Designing a nanobody against FAD synthase

How can a nanobody grip a surface that mixes greasy side chains, acidic groups and the exposed edge of a beta strand? Burying hydrocarbon is rewarding, but polar groups stripped of water need new partners. This site on FAD synthase from Actinomycetes poses both problems. Every structure and outcome here comes from computation, and none has been confirmed by experiment.

Target sequence: MGVFDGVHRGHARLIERAVSLGRQSGLPVVLTTFDPHPASVVGQRRDTSLLTTLERRAALATDLGCAAVLVLPFDQVMAQTSPEDFAAAVFDKALSARAVLVGARFRFGHRGAGDIARLKDLGACHGFAAHEVELRPGCSSTRVRELLGKGDVRGAARVLGRPHRASVCGKPECRCAPEKLPAPGTYVVDVNGVRRGTATIGKEGGISLDGRTAVAIPTTVDFISRADPGRDRAAVPDLSAIA

Starting nanobody: EVQLQASGGGLVQAGGSLRLSCAASGRTLWLYLMAWFRQAPGKEREFVTAIDWNLNILSYTDSVKGRFTISRDNAKNTVYLEMNSLKPEDTAVYYCATDWFYIVGRYSEPNGYSYWGQGTQVTVSS

In silico complex, binder last:
Amino acid sequence: MGVFDGVHRGHARLIERAVSLGRQSGLPVVLTTFDPHPASVVGQRRDTSLLTTLERRAALATDLGCAAVLVLPFDQVMAQTSPEDFAAAVFDKALSARAVLVGARFRFGHRGAGDIARLKDLGACHGFAAHEVELRPGCSSTRVRELLGKGDVRGAARVLGRPHRASVCGKPECRCAPEKLPAPGTYVVDVNGVRRGTATIGKEGGISLDGRTAVAIPTTVDFISRADPGRDRAAVPDLSAIA
Amino acid sequence: EVQLQASGGGLVQAGGSLRLSCAASGRTLWLYLMAWFRQAPGKEREFVTAIDWNLNILSYTDSVKGRFTISRDNAKNTVYLEMNSLKPEDTAVYYCATDWFYIVGRYSEPNGYSYWGQGTQVTVSS
Repeated sequence: MGVFDGVHRGHARLIERAVSLGRQSGLPVVLTTFDPHPASVVGQRRDTSLLTTLERRAALATDLGCAAVLVLPFDQVMAQTSPEDFAAAVFDKALSARAVLVGARFRFGHRGAGDIARLKDLGACHGFAAHEVELRPGCSSTRVRELLGKGDVRGAARVLGRPHRASVCGKPECRCAPEKLPAPGTYVVDVNGVRRGTATIGKEGGISLDGRTAVAIPTTVDFISRADPGRDRAAVPDLSAIA
Repeated sequence: EVQLQASGGGLVQAGGSLRLSCAASGRTLWLYLMAWFRQAPGKEREFVTAIDWNLNILSYTDSVKGRFTISRDNAKNTVYLEMNSLKPEDTAVYYCATDWFYIVGRYSEPNGYSYWGQGTQVTVSS
């Protein structure tokens, strides 16, 4: 259970522990997440820019061994739900969970009133074991957003365990990705996972690929490195010339 | 417990239009997906379209693209299906479905939904 935006190396550790436990117990693992980010609904003052779409989050979780990804809508009613009502509705009724794994310092329910101690008590009532997993140090979605905000796409990739991806819609009127873009500048990218190219991020959040501001079909862009003037490897204009 | 009431079906000539509605009542908070399925005589129930609580349309089945439009009114907990340029092949019982959570990638599967309406008959004559 968690937000899992980005599915960074800290999230991956939690998911791997859940999958290991599921294999030992003969049970499927369900990654449970929220849409939108809970902090954006409760009015917290922090950057909650999207790092992964739900579809990408599900694909990454499945590659790590999850059987399914369950998405809970997060609105004001969900934000005001007690820890008791949340556990009954989600862990018992919806999932029939036998184990619930959360990251260290996990909070749930109205105003974060539910902690790991409360979750263990609720597990005794609802028939599930609660496990707390220490997250990988230095891995957080906040850290990824900070690194992207500085244009440090290599640093972001180290925290994520893969290049940061943006999805560019193929509609002529759509000029932005739902995912957070790195700082304005020029980047070496992989296009659709196979073609190396160049992306330019404008000050207003627009993206252009190889000098073009829009594409006719849906396109994914993986940010590999920032183009650094005066460095030969940073000035590679075409991925096919490198392969 | 969520109850779904579908309406707006009827008899219409080919090329005509209908507007289906499906109102949710009971415990209607947290309804993530709302969807339309249909079942023609002698066929299995098939996916038509789905919309999420953010009003993103997830998909249309190919046979209705450009002719049908899904919409949703969250204040009324109601989903709509505007059906235009109707064909005899669109003749079916139309079912609405919903759930308070979403299993990613399963919006087109009947097993992805816990709550179902009773259906409304749409008949398109030649």

Numbering runs sequentially along each chain, without an antibody scheme. Swaps are always in the binder and are made on the current lead, initially this starting nanobody.

What happens with lysine in place of Arg27, leucine in place of Tyr32 and threonine in place of Tyr102?

Result: Predicted binding is far weaker. In the lead's CDR1 loop, Arg27 grazes target Ala89 and Tyr32 hydrogen-bonds to target Asp35. In CDR3, Tyr102 pairs backbones with target Val71. Leucine's side chain cannot hydrogen-bond, which may matter, but the design has no reliable placement to inspect.

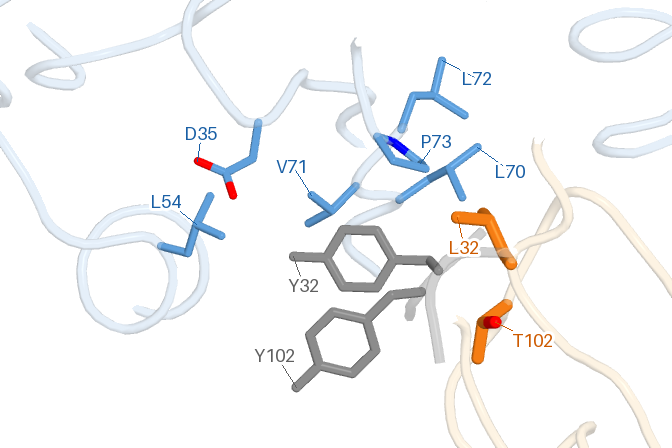
Leucine at 32 and threonine at 102 near target Asp35 and Val71, with old side chains gray, new ones orange and target residues blue. Throughout, dashed lines are the polar contacts of just the one model drawn; the text follows the consensus of the predictions, so the two can differ.

How about tryptophan in place of Tyr102 and leucine in place of Ile103?

Result: This design comes out far behind in the prediction. Tyr102 rested against target Val71, while Ile103 only brushed target Ala68 and Val69. Both swaps keep the general chemical character, yet the binder's position becomes uncertain, and the contacts do not say why.

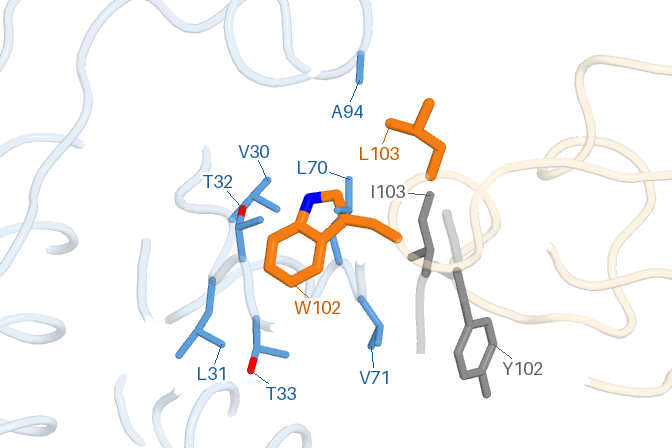
Tryptophan at 102 and leucine at 103, laid onto the lead's pose near target Leu70 and Val71.

What follows from isoleucine in place of Trp30, in CDR1, and serine in place of Trp53, in CDR2?

Result: The modelled interaction gets much stronger, and this becomes the current lead. Trp30 lay against target Pro73, Met78, Thr81 and Ala89, whereas Ile30 meets target Pro73 and Asp75. Trp53 covered target Pro36 and Pro73, and serine just reaches the latter. Smaller side chains may let the loops settle better, though neither swap can be credited alone.

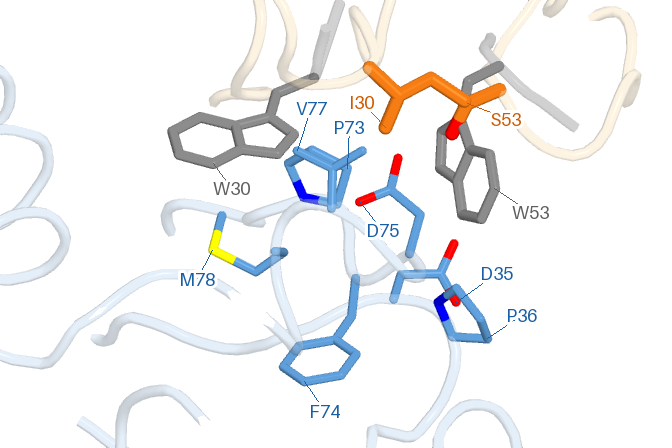
Isoleucine at 30 and serine at 53, with target Pro36, Pro73 and Asp75.

Where do proline in place of Thr28 and phenylalanine in place of Tyr102 take us?

Result: The pair is computed to be strongly unfavorable, and no dependable complex emerges. Thr28 had only a glancing contact with target Val77. Proline may constrain CDR1 awkwardly, or the hydroxyl of Tyr102 may matter, although that residue's hydrogen bond to target Val71 uses the backbone.

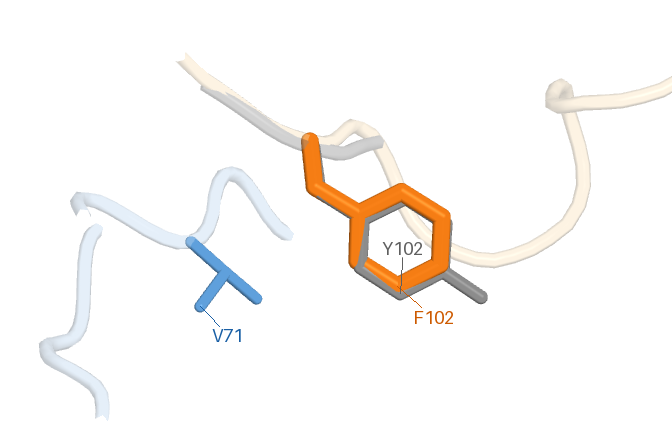
Phenylalanine in place of Tyr102 beside target Val71.

What would you expect from lysine in place of Tyr32, alanine in place of Phe101 and methionine in place of Tyr102?

Result: Predicted binding is much weaker. Lys32 forms a salt bridge with target Asp35, and Met102 keeps the backbone bond. However, position 32 loses target Val71, position 101 keeps target Leu70 but loses Ala94, and binder Trp100 leaves target Ala89. The new charge pair apparently cannot repay the lost aromatic packing.

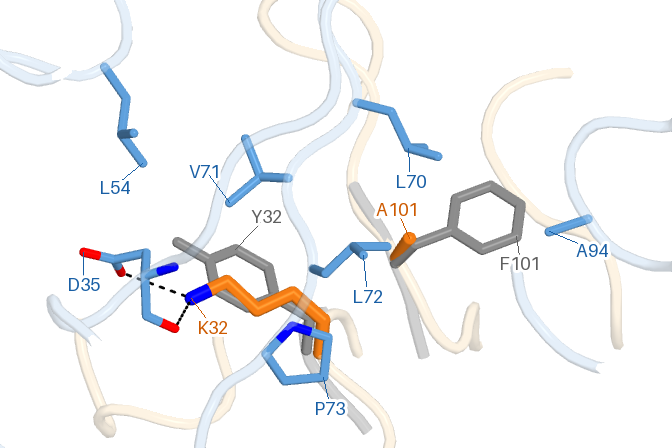
Lysine at 32 and alanine at 101, with target Asp35, Leu70 and Ala94.

How does the design fare with serine in place of Leu29, histidine in place of Trp100 and isoleucine in place of Tyr102?

Result: These swaps are predicted to be severely damaging. Leu29 lay on target Val77 and Met78, and Trp100 on target Leu72, Ala89 and Val90. Smaller, more polar side chains may cover these greasy patches poorly, but the new arrangement is too uncertain to tell.

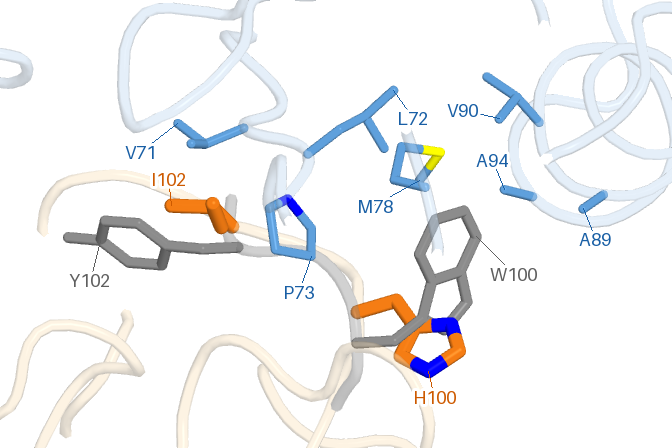
Histidine at 100 and isoleucine at 102, laid onto the lead's pose near target Val71, Leu72 and Val90.

What about glutamate in place of Asn54 and phenylalanine in place of Val104?

Result: The design falls far behind in the prediction and cannot be placed reliably. Asn54 hydrogen-bonded to target Asp35, so glutamate plausibly brings charge repulsion. Val104 touched target Ala58 and paired backbones with target Val69. Phenylalanine's own effect there cannot be separated out.

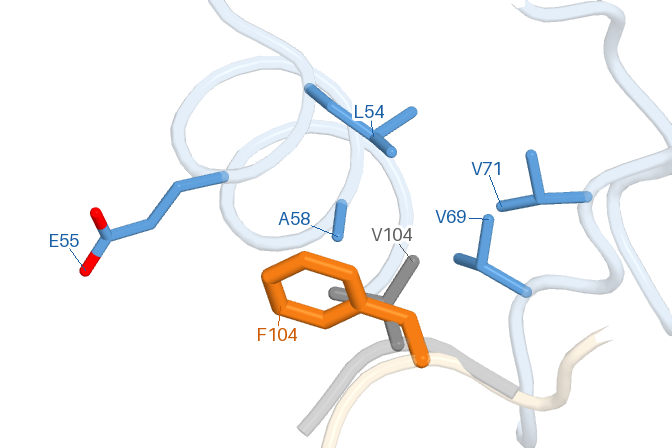
Phenylalanine in place of Val104 near target Ala58 and Val69.

And serine in place of Leu29, with leucine in place of Val104?

Result: The modelled interaction gets far weaker, with no trustworthy geometry. Serine may give up the packing on target Val77 and Met78, or leucine may fit poorly beside target Ala58 and Val69.

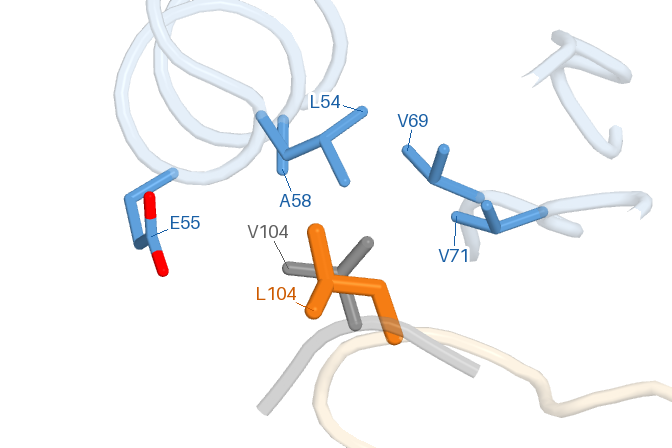
Leucine in place of Val104 near target Ala58 and Val69.

What if we put glutamine in place of Leu29 and tyrosine in place of Val104?

Result: This design comes out ahead in the prediction, and both swaps carry forward. Gln29 keeps target Val77 but loses Met78. Tyr104 retains valine's contacts and also reaches Leu54 and Glu55 on a target helix, while binder Ile30 gains a backbone hydrogen bond to target Asp75. A ring with a polar tip may suit that partly greasy, partly charged helix, though the CDR1 change could also contribute.

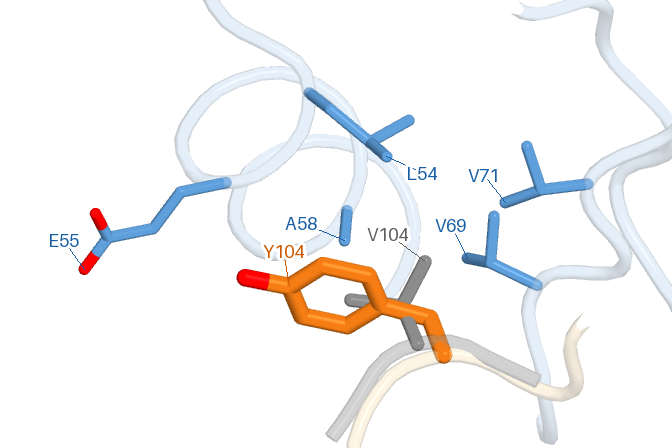
Tyrosine in place of Val104, with target Leu54, Glu55, Ala58 and Val69.

What comes of valine in place of both Thr28 and Ser53, with asparagine in place of Tyr104?

Result: The combination is computed to be highly unfavorable, leaving the binding mode unresolved. Thr28 hardly touched the target and Ser53 had no lasting contact, so suspicion falls on losing the tyrosine's helix packing. The valines could also disturb their loops.

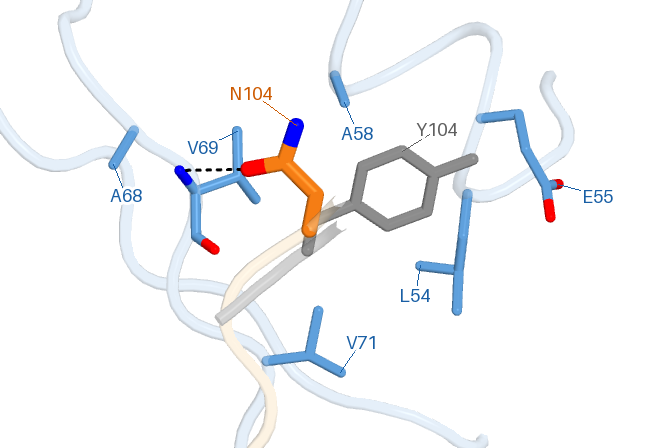
Asparagine in place of Tyr104 near target Leu54, Glu55 and Val69.

How would you judge tyrosine in place of Ile30, aspartate in place of Tyr32 and phenylalanine in place of Tyr102?

Result: Predicted binding is far weaker, and no convincing complex forms. Aspartate would put a negative charge where Tyr32 bonded to target Asp35. Tyrosine may crowd the space Ile30 filled beside target Pro73 and Asp75, and position 102 again loses its hydroxyl.

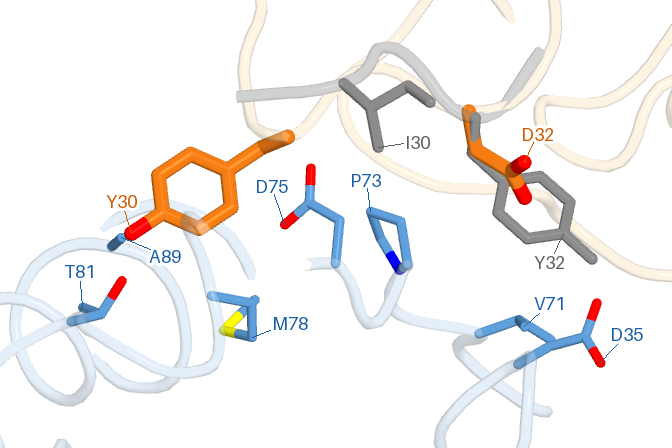
Tyrosine at 30 and aspartate at 32, laid onto the lead's pose near target Asp35, Pro73 and Asp75.

What do lysine in place of Thr28, leucine in place of Gln29 and asparagine in place of Ile30 do?

Result: The modelled interaction gets weaker. The binder shifts, Lys28 skims target Asp75, positions 29 and 30 lose their steady contacts, and Tyr32 lets go of target Asp35 and Val71. Binder Arg27 gains a salt bridge to target Asp75 and packing on Val77, and binder Leu31 meets target Pro36, but these seem insufficient compensation.

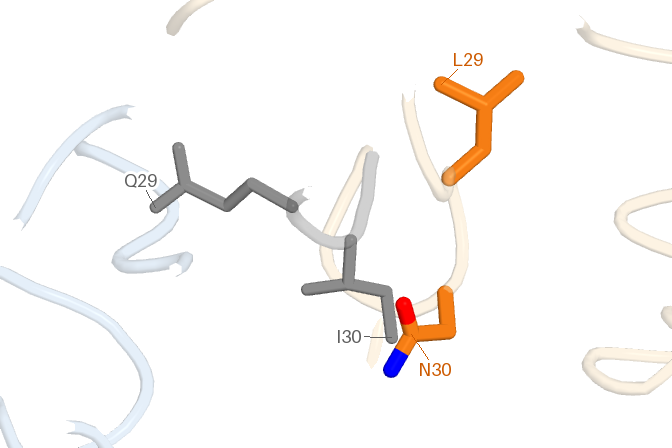
Leucine at 29 and asparagine at 30, with the old binder laid onto the new pose and no target residue near enough to draw.

What happens with tryptophan in place of Ser53, asparagine in place of Asp99 and phenylalanine in place of Ile103?

Result: The set is predicted to be advantageous and becomes the current lead. The restored Trp53 rests on target Pro36. Where Ile103 only brushed the target strand, Phe103 lies against target Leu70 and Leu95, and binder Trp100 gains target Met78. Added hydrophobic burial is a likely reason. Position 99 makes no steady contact before or after, though losing its charge could matter.

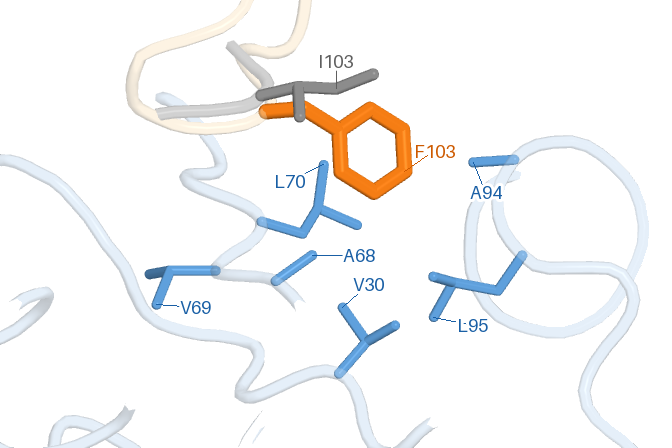
Phenylalanine in place of Ile103, with target Leu70 and Leu95.

How about leucine in place of Tyr32 and valine in place of Phe103?

Result: This design comes out behind in the prediction. The binder moves, taking position 32 from target Asp35, Val71 and Pro73 over to Ala68 and Leu70. Val103 lands on target Val71 and Pro73, and binder Ile30 loses its contacts. The two aromatic residues may help hold the loops in register.

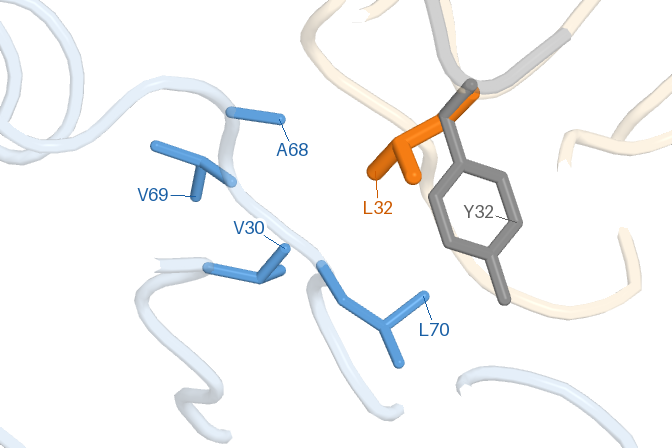
Leucine in place of Tyr32 near target Ala68 and Leu70, with the old binder laid onto the new pose.

The best design overall therefore differs from the start by Gln29, Ile30, Asn99, Phe103 and Tyr104. Its predicted binding is far stronger, and its interface is modelled with confidence.

Final nanobody: EVQLQASGGGLVQAGGSLRLSCAASGRTQILYLMAWFRQAPGKEREFVTAIDWNLNILSYTDSVKGRFTISRDNAKNTVYLEMNSLKPEDTAVYYCATNWFYFYGRYSEPNGYSYWGQGTQVTVSS

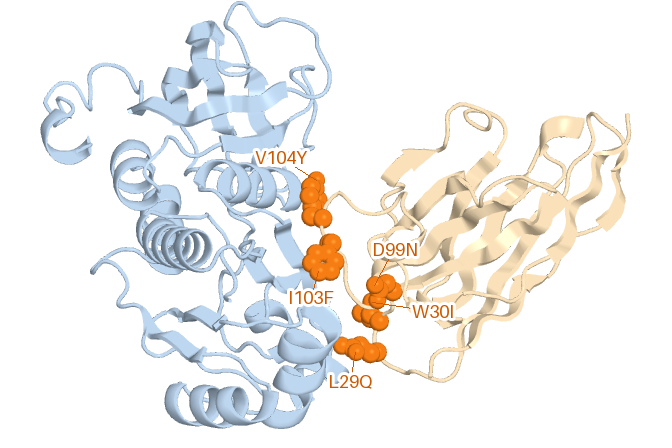
The whole final complex, with the target pale blue, the binder pale orange and side chains that differ from the start as orange spheres.

So what does this target want? The predictions favor a CDR3 that pairs its backbone with target Val69 and Val71 and spreads aromatic rings around that strand. Trp100 covers target Leu72, Pro73 and Met78, Phe101 and Phe103 share target Leu70, Tyr102 sits on target Val71, and Tyr104 reaches the helix. They also favor hydrogen-bonding Tyr32 and Asn54 facing target Asp35, and a compact, hydrophobic Ile30 by target Pro73. Gln29 on target Val77 and Trp53 on target Pro36 complete the interface.

The predictions argue against acids facing target Asp35, against shrinking the CDR3 aromatics, and against replacing Tyr32 or Tyr102. Since every swap came with others, each of these preferences remains an inference.